Researcher: The target is a TIR domain-containing protein from a viral metagenome, possibly just one domain of it. The site spans helices, a strand and nearby loops, and the binder is an antibody Fv, numbered sequentially along each chain.

Target: MLWVNNNLLKYQKFRDIFRETFDGTFLDLSKVSPSQLANEVDSIINHHTNCCVFLGYLEPGWMLESSHQTRIRKLFRKFPVAITTHFIESLPFSWKNEIDTFYTDAPLNKNGKANSVNNGSSIQE

Starting binder: VH: EVQLVESGGGLVQPGGSLRLSCAASGFTVRDYAMHWVRKAPGKGLEWVARIYADAGITRYADSVKGRFTISADTSKNTAYLQMNSLRAEDTAVYYCSREDFFAPYTLEYWGQGTLVTVSS VL: DIQMTQSPSSLSASVGDRVTITCRASQDIYNQLAWYQEKPGKAPKLLIYSADNLQSGVPSRFSGSRSGTDFTLTISSLQPEDFATYYCQQGSSRVITFGQGTKVEIK

Predicted starting complex, target first:
């Protein structure tokens, strides 16, 4: 299960709705350094049985490594996982058909109306 | 500058009701999770309730479920704690706090507190 | 609910001492732990979040660490202004709980 958010203004709302939707231990990896993140993901895959994993903002450059893509895919096939990214195009092509929920809110324009943005499935209450 | 000002504390009899207010400035209450935390005389900190109005989420400590209601009024930029069926053990200084935007359940800003005394 | 067991309940130390306060969670909370400082007549102040991240404006003599369900607050060189009560707080569940507090007294 993979949830994706592309709106940093809604970072806390996205995280809180994710956390409220899934039971089990909430694992917040958003403060794990990029150099440690692969090892921490491997540890979660091998040692946890009932959790949901919040990755926070996931750097596109980190995702260019195929070994990192494989790790994250193993993770979201085993547990609910949530990520925030600037653009959906920064996600690996192999993931795009496996996204279960996509959350986005557009910032208002000068006229108080939303601009066009990528929309996903609504996040459950 | 972020500020939180609690009010509405006072003396109330057991079984009575009281509403606490937390007036916020420097941010929009709807956009942050807001908490109530209490400190009883001679005791440590006890979390009471959380509201995140933008997400429609509320949570309560077991000790207050069914008796207390947390709410927010965006037009007044104020969070509230409605306390019903008050008991002597509810006597405490009540703080409101704003949760950090990025660090979950981290209570970064605190008000000065308001004293609630439940006594016959 | 997740119980947070804090030790010691009080301690006395001299200025310049290294002070260590321990908090144990009754179940896995991962890194979802914060430390607060409370002084008489004042609201609590956040020191450490996510187990080991120093809050902005907090002196670097404060640090946090995690080993499994054991968490530690360390003051590397105690200062006179560090006389206070310290609380750990878990945020792993939908219910927040605090440790019972550790009172630090300056000799």
């Amino acid at each position: 299960m993979l949830w994706v958010n592309n709106n940093l203004l809604k970072y806390q709302k996205f995280r809180d709705i994710f956390r409220e939707t899934f039971d089990g231990t909430f694992l917040d990896l958003s403060k794990v350094s990029p150099s440690q993140l692969a090892n921490e993901v491997d540890s979660i895959i091998n040692h946890h049985t009932n959790c949901c994993v919040f990755l926070g903002y996931l750097e596109p450059g980190w995702m260019l490594e195929s070994s990192h893509q494989t790790r994250i895919r193993k993770l979201f096939r085993k547990f609910p996982v949530a990520i925030t990214t600037h653009f959906i195009e920064s996600l690996p092509f192999s993931w795009k058909n496996e996204i279960d929920t996509f959350y986005t809110d557009a910032p208002l324009n000068k006229n108080g109306k939303a601009n066009s943005v990528n929309n996903g499935s609504s996040i459950q209450e | 500058e972020v500020q939180l000002v609690e009010s509405g504390g006072g003396l109330v009899q057991p079984g009575g009701s009281l509403r606490l207010s937390c007036a916020a400035s420097g941010f929009t209450v709807r956009d942050y999770a807001m908490h109530w935390v209490r400190k009883a005389p001679g005791k440590g900190l006890e979390w009471v309730a959380r509201i995140y109005a933008d997400a429609g989420i509320t949570r309560y400590a077991d000790s207050v479920k069914g008796r207390f209601t947390i709410s927010a009024d965006t037009s007044k930029n104020t969070a509230y704690l409605q306390m019903n069926s008050l008991r002597a053990e509810d006597t405490a200084v009540y703080y409101c706090s704003r949760e950090d935007f990025f660090a979950p359940y981290t209570l970064e800003y605190w008000g000065q507190g308001t004293l609630v005394t439940v006594s016959s | 609910d997740i119980q947070m067991t804090q030790s010691p309940s009080s301690l006395s130390a001299s200025v310049g001492d290294r002070v260590t306060i321990t908090c144990r969670a009754s179940q896995d909370i991962y890194n979802q732990l914060a430390w607060y400082q409370e002084k008489p007549g004042k609201a609590p102040k956040l020191l450490i979040y996510s187990a080991d991240n120093l809050q902005s404006g907090v002196p670097s003599r404060f640090s946090g660490s995690r080993s499994g369900t054991d968490f530690t607050l360390t003051i590397s060189s105690l200062q006179p202004e560090d006389f206070a009560t310290y609380y750990c707080q878990q945020g792993s569940s939908r219910v927040i709980t605090f440790g019972q507090g550790t009172k630090v007294e300056i000799k």

Modeller: Every structure and outcome here is computed, with nothing measured in a laboratory.

Researcher: What happens in the first round, with heavy-chain Phe102Glu + light-chain Ser93Met, both in CDR3?

Modeller: Predicted affinity falls. Glu102 gains a salt bridge to target Lys31 but gives up phenylalanine's contact with Tyr11 and backbone hydrogen bond to Arg15. Heavy-chain Glu99 also loses target Gln12 and Arg15. Met93's new backbone bond to target Arg19 apparently cannot compensate.

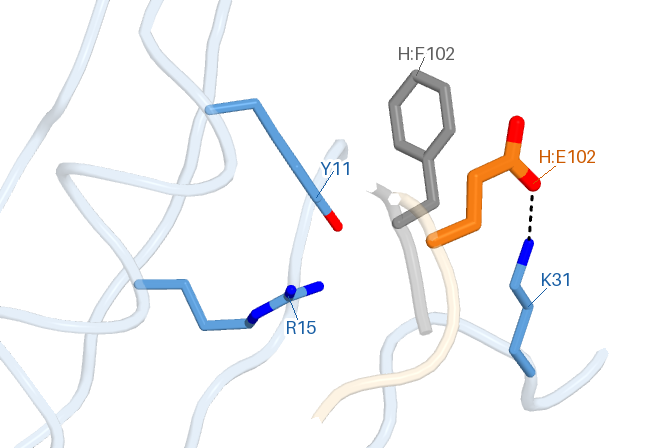
Heavy-chain Phe102Glu beside target Tyr11, Arg15 and Lys31, with the old side chain gray, the new orange and the target blue. Only one of the repeated predictions is pictured each time, with dashes for its possible hydrogen bonds; the text goes by what most predictions agree on, which may be fewer bonds.

Researcher: And heavy-chain Phe102Trp + light-chain Gly91Phe + Ser92Pro, all in CDR3?

Modeller: The set is predicted to be neutral, so the baseline stays. Trp102 preserves the old contacts and adds target Leu8. Both light-chain positions still bond to target Arg19 through their backbone, which may explain the tolerance.

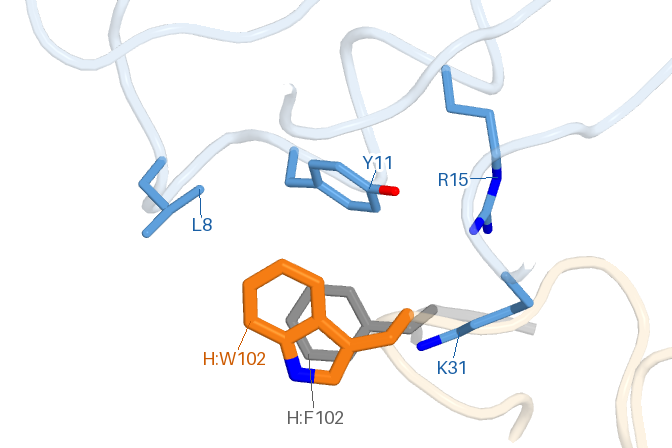
Heavy-chain Phe102Trp with target Leu8, Tyr11, Arg15 and Lys31.

Researcher: Heavy-chain Ile57Lys + Phe101Asp, in CDR2 and CDR3, with light-chain Tyr30Trp in CDR1?

Modeller: This is a far poorer predicted binder. Originally Ile57 lies against target Asp16 and Glu20, Phe101 against Tyr11 and Gln12, and Tyr30 against Leu27, Leu29 and Glu40. The new complex cannot be placed reliably, so the cause is unclear.

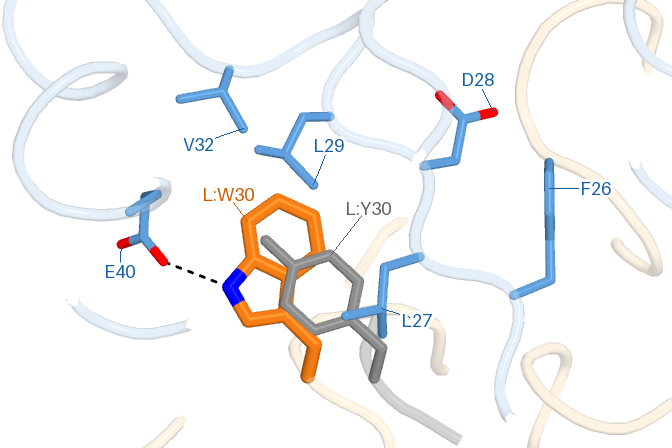
Light-chain Tyr30Trp with target Phe26, Leu27, Asp28, Leu29, Val32 and Glu40.

Researcher: What about heavy-chain Pro104Trp in CDR3 + light-chain Asn31Ile in CDR1?

Modeller: Predicted affinity is about unchanged. Trp104 keeps target Arg15 and exchanges Asp28 for Arg19 and Phe26. Ile31 cannot make asparagine's hydrogen bond to the target Asp28 backbone, though light-chain Gln32 supplies one. Gains and losses seem to cancel, and neither substitution is kept.

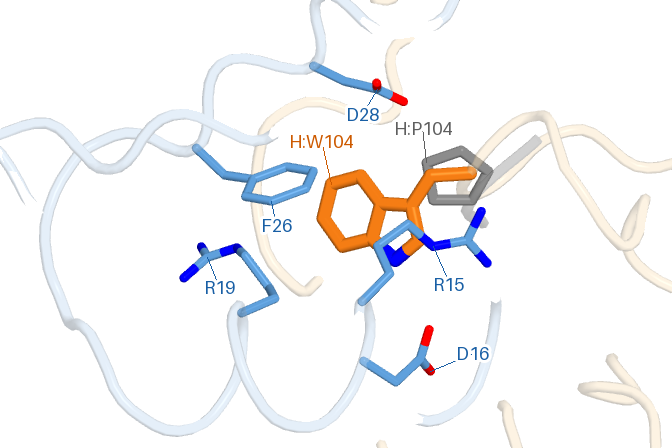
Heavy-chain Pro104Trp among target Arg15, Asp16, Arg19, Phe26 and Asp28.

Researcher: Heavy-chain Phe102Ile, with light-chain Ser50Gly in CDR2?

Modeller: That is predicted to weaken binding. Ile102 meets target Lys31 instead of Tyr11, Gly50 loses serine's faint contact with Lys31, and light-chain Asn31 loses its bond to target Asp28. An aromatic ring may suit position 102 better, though it is not changed alone.

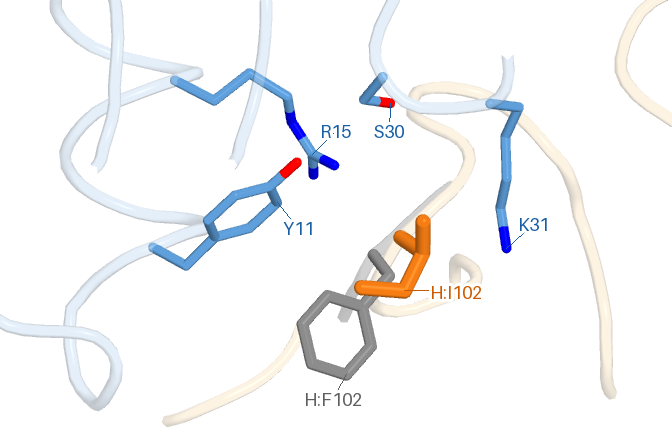
Heavy-chain Phe102Ile near target Tyr11, Arg15, Ser30 and Lys31.

Researcher: How does heavy-chain Tyr52His + Pro104Ala fare, in CDR2 and CDR3?

Modeller: Predicted affinity rises, and this becomes the baseline. His52 still rests against target Gln12, Lys13 and Asp16, but hydrogen-bonds to Asp16 instead of the Lys13 backbone. Ala104 retains only target Arg15, while heavy-chain Ala33 and Asp100 gain backbone bonds to Gln12. Smaller side chains may let the loops settle better.

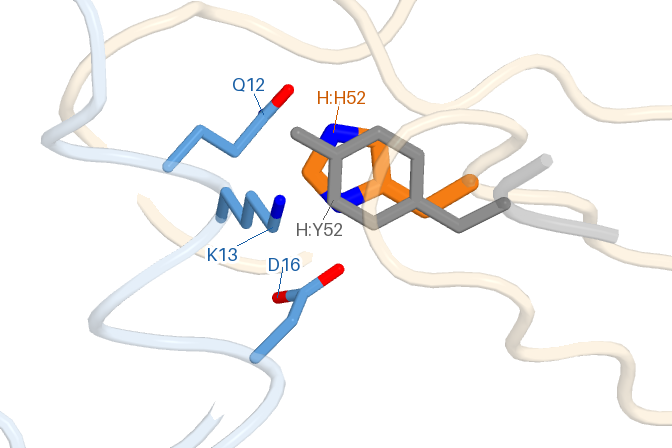
Heavy-chain Tyr52His with target Gln12, Lys13 and Asp16.

Researcher: Light-chain Tyr30Trp + Arg94His, in CDR1 and CDR3?

Modeller: They are expected to hurt. Trp30 still covers target Leu27 and Leu29 but lacks tyrosine's hydroxyl and its bond to Glu40. His94 hydrogen-bonds to target Glu20, yet loses arginine's salt bridges to Glu20 and Asp23 and its bonds to the target backbone. Either loss could matter.

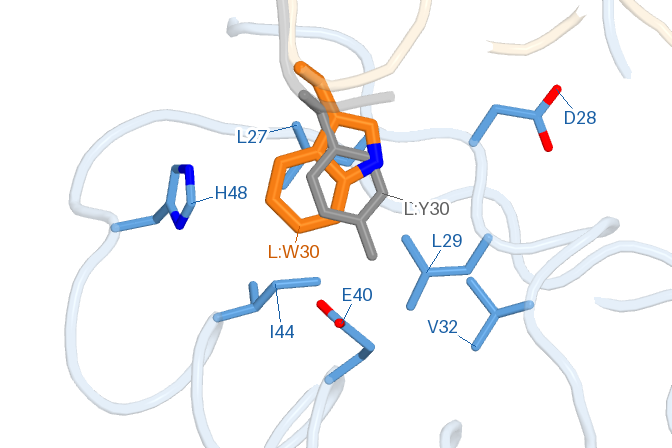
Light-chain Tyr30Trp with target Leu27, Asp28, Leu29, Val32, Glu40, Ile44 and His48.

Researcher: And heavy-chain Asp100Leu + Tyr105Met, in CDR3?

Modeller: The pair is predicted to be beneficial and is carried forward. Leu100 only grazes target Gln12 and Arg15, losing aspartate's backbone bond to Gln12, and Met105 takes over tyrosine's contact with Arg19. Heavy-chain Asp31 and Tyr32 now engage target Gln12, but the contacts offer no clear explanation.

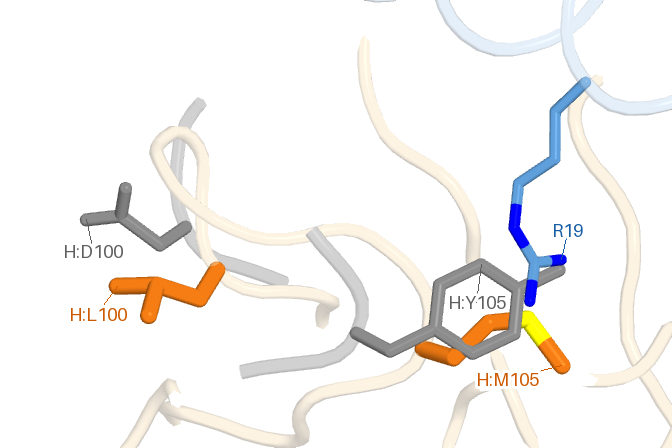
Heavy-chain Asp100Leu + Tyr105Met with target Arg19.

Researcher: Heavy-chain Thr58Ile in CDR2, with light-chain Gln32Glu + Ser93Gln in CDR1 and CDR3?

Modeller: This gives a better predicted binder and a new baseline. Gln32 lay against target Phe26, whereas Glu32 forms a salt bridge with Arg19. Position 58 has no stable target contact either way, and light-chain positions 92 and 93 lose backbone bonds to Arg19. The charge pairing is a plausible cause, though not isolated.

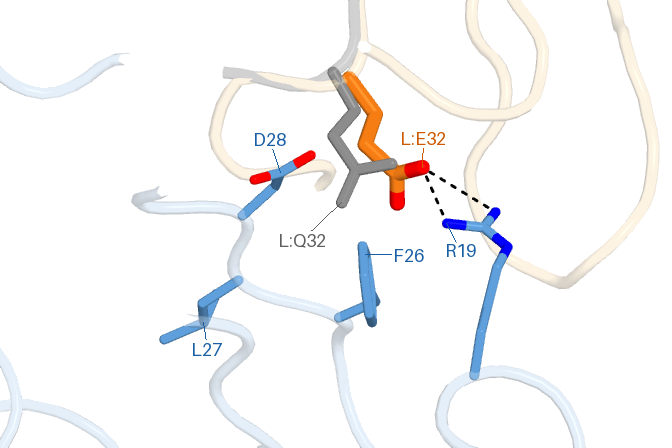
Light-chain Gln32Glu with target Arg19, Phe26, Leu27 and Asp28.

Researcher: What of heavy-chain Phe102Trp + light-chain Tyr30Val?

Modeller: Predicted affinity falls sharply. Trp102 contacts target Tyr11, where the baseline's phenylalanine now meets Lys31. Val30 keeps target Leu27 and Leu29 but loses His48 and the Glu40 hydrogen bond. Since Trp102 appeared in a neutral round, suspicion leans toward the missing tyrosine.

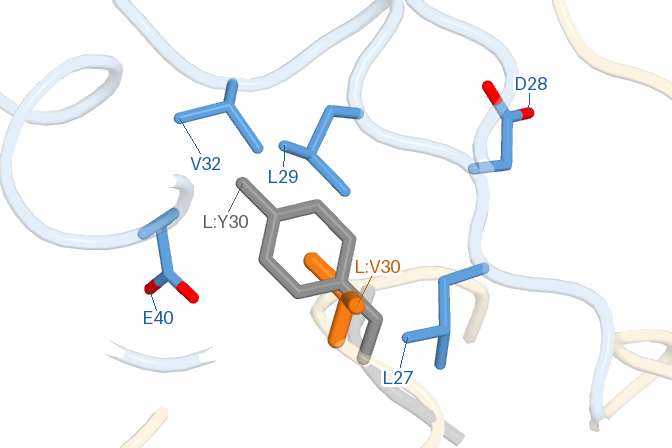
Light-chain Tyr30Val, the old binder laid onto the new pose, with target Leu27, Asp28, Leu29, Val32 and Glu40.

Researcher: Heavy-chain Leu100Gln + light-chain Gly91Glu, both in CDR3?

Modeller: They are predicted to be strongly deleterious. Gln100, like leucine, has little contact. Glu91 keeps the backbone bond to target Arg19 without forming a salt bridge, and light-chain Arg94 loses its bond to that residue. Light-chain Glu32 now sits near target Asp28, so crowded negative charge may contribute.

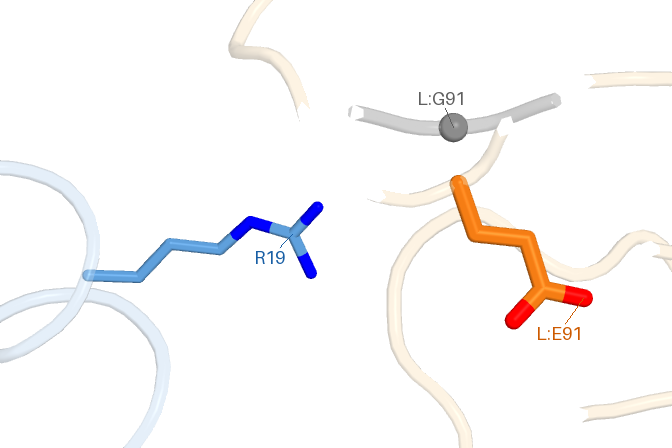
Light-chain Gly91Glu beside target Arg19.

Researcher: Heavy-chain His52Gln + light-chain Arg94His?

Modeller: Expect them to hurt considerably. Gln52 merely brushes target Gln12 and Asp16, losing histidine's close fit and hydrogen bond. His94, shorter than arginine and mostly uncharged, again makes no salt bridge to target Glu20 or Asp23. Both losses probably count.

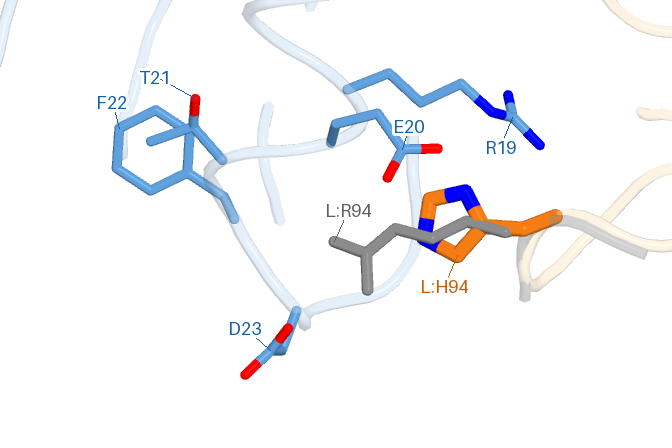
Light-chain Arg94His with target Arg19, Glu20, Thr21, Phe22 and Asp23.

Researcher: And heavy-chain Tyr32Ser + Asp54Leu, in CDR1 and CDR2?

Modeller: Binding is predicted to weaken. Ser32 no longer reaches target Gln12. Leu54 leans on target Lys13 but forfeits aspartate's salt bridge to Lys10 and backbone bond to Lys13. An acid probably suits these lysines better.

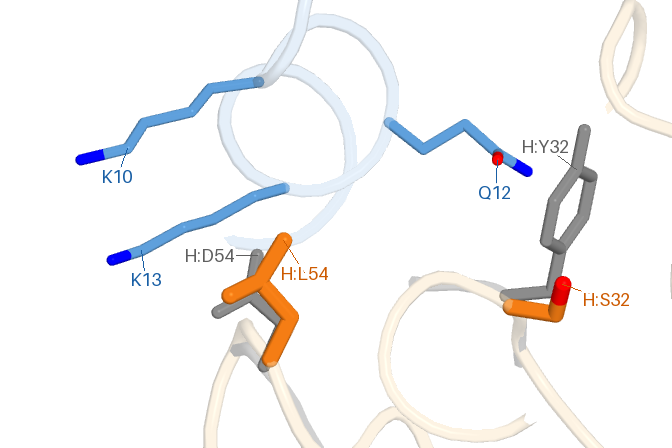
Heavy-chain Tyr32Ser + Asp54Leu with target Lys10, Gln12 and Lys13.

Researcher: Heavy-chain Phe101Leu + Ala103Lys, in CDR3?

Modeller: The result is a much poorer predicted binder. Leu101 holds target Gln12 and Arg15 but loses Tyr11. Lys103 forms a salt bridge with target Asp28, which alanine hardly reached, while light-chain Glu32 loses its bridge to Arg19. The new ion pair seemingly cannot repay those losses.

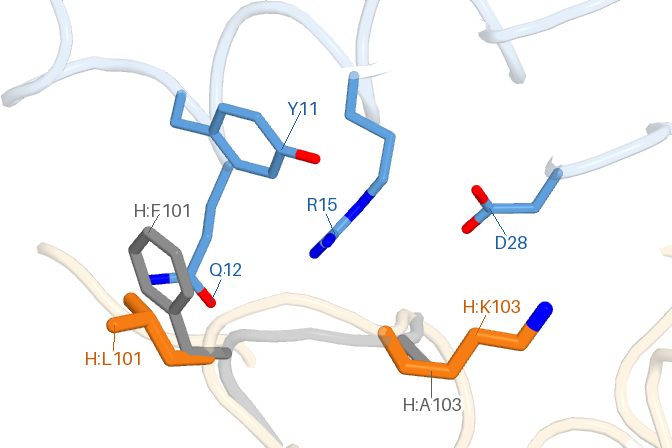
Heavy-chain Phe101Leu + Ala103Lys with target Tyr11, Gln12, Arg15 and Asp28.

Researcher: Heavy-chain Phe101Glu + light-chain Arg94Glu?

Modeller: There is a large fall in predicted affinity. Glu101 loses the ring's contact with target Tyr11. Glu94 replaces arginine's salt bridges and hydrogen bonds with a negative charge near target Glu20, which likely repels it.

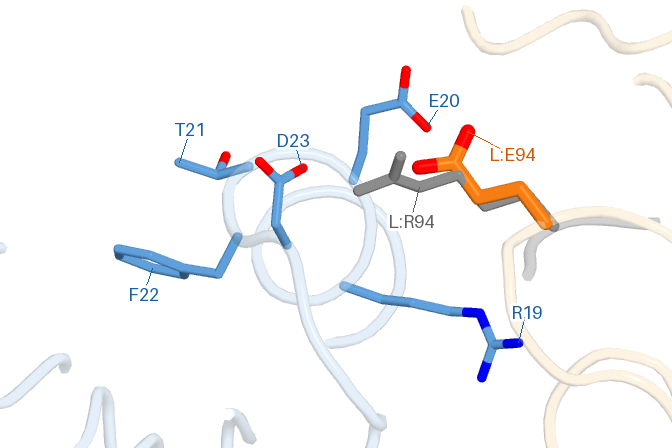
Light-chain Arg94Glu with target Arg19, Glu20, Thr21, Phe22 and Asp23.

Researcher: Which design is best overall?

Modeller: The round nine baseline, a far better predicted binder than the start, with a confidently modelled interface. It carries heavy-chain Tyr52His + Thr58Ile + Asp100Leu + Pro104Ala + Tyr105Met and light-chain Gln32Glu + Ser93Gln.

Final binder: VH: EVQLVESGGGLVQPGGSLRLSCAASGFTVRDYAMHWVRKAPGKGLEWVARIHADAGIIRYADSVKGRFTISADTSKNTAYLQMNSLRAEDTAVYYCSRELFFAAMTLEYWGQGTLVTVSS VL: DIQMTQSPSSLSASVGDRVTITCRASQDIYNELAWYQEKPGKAPKLLIYSADNLQSGVPSRFSGSRSGTDFTLTISSLQPEDFATYYCQQGSQRVITFGQGTKVEIK

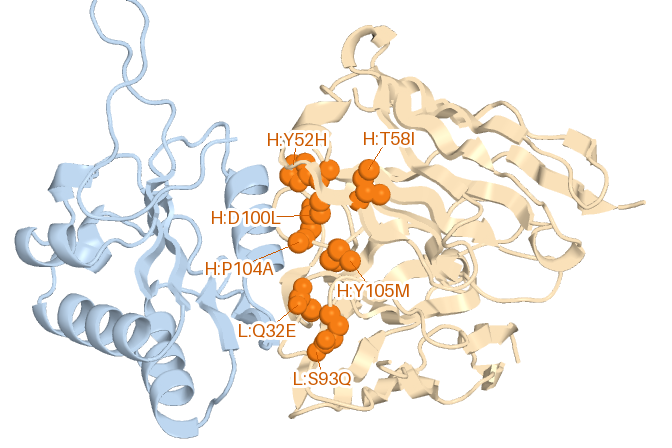
The whole final complex, target pale blue and binder pale orange, with side chains that differ from the start as orange spheres.

Researcher: So what does this target want?

Modeller: The predictions favor matched charges: heavy-chain Asp54 by target Lys10, heavy-chain Arg50 and Arg59 by Asp16 and Glu20, light-chain Glu32 by Arg19, and light-chain Arg94 by Glu20 and Asp23. They also favor rings: heavy-chain His52 bonding to target Asp16, heavy-chain Phe101 against Tyr11, an aromatic at heavy-chain 102, and light-chain Tyr30 covering Leu27 and Leu29 while bonding to Glu40.

They argue against acids at heavy-chain 101 and 102 or light-chain 91 and 94, and against trading established contacts for a new salt bridge. Because substitutions come in groups, each single-position preference remains an inference.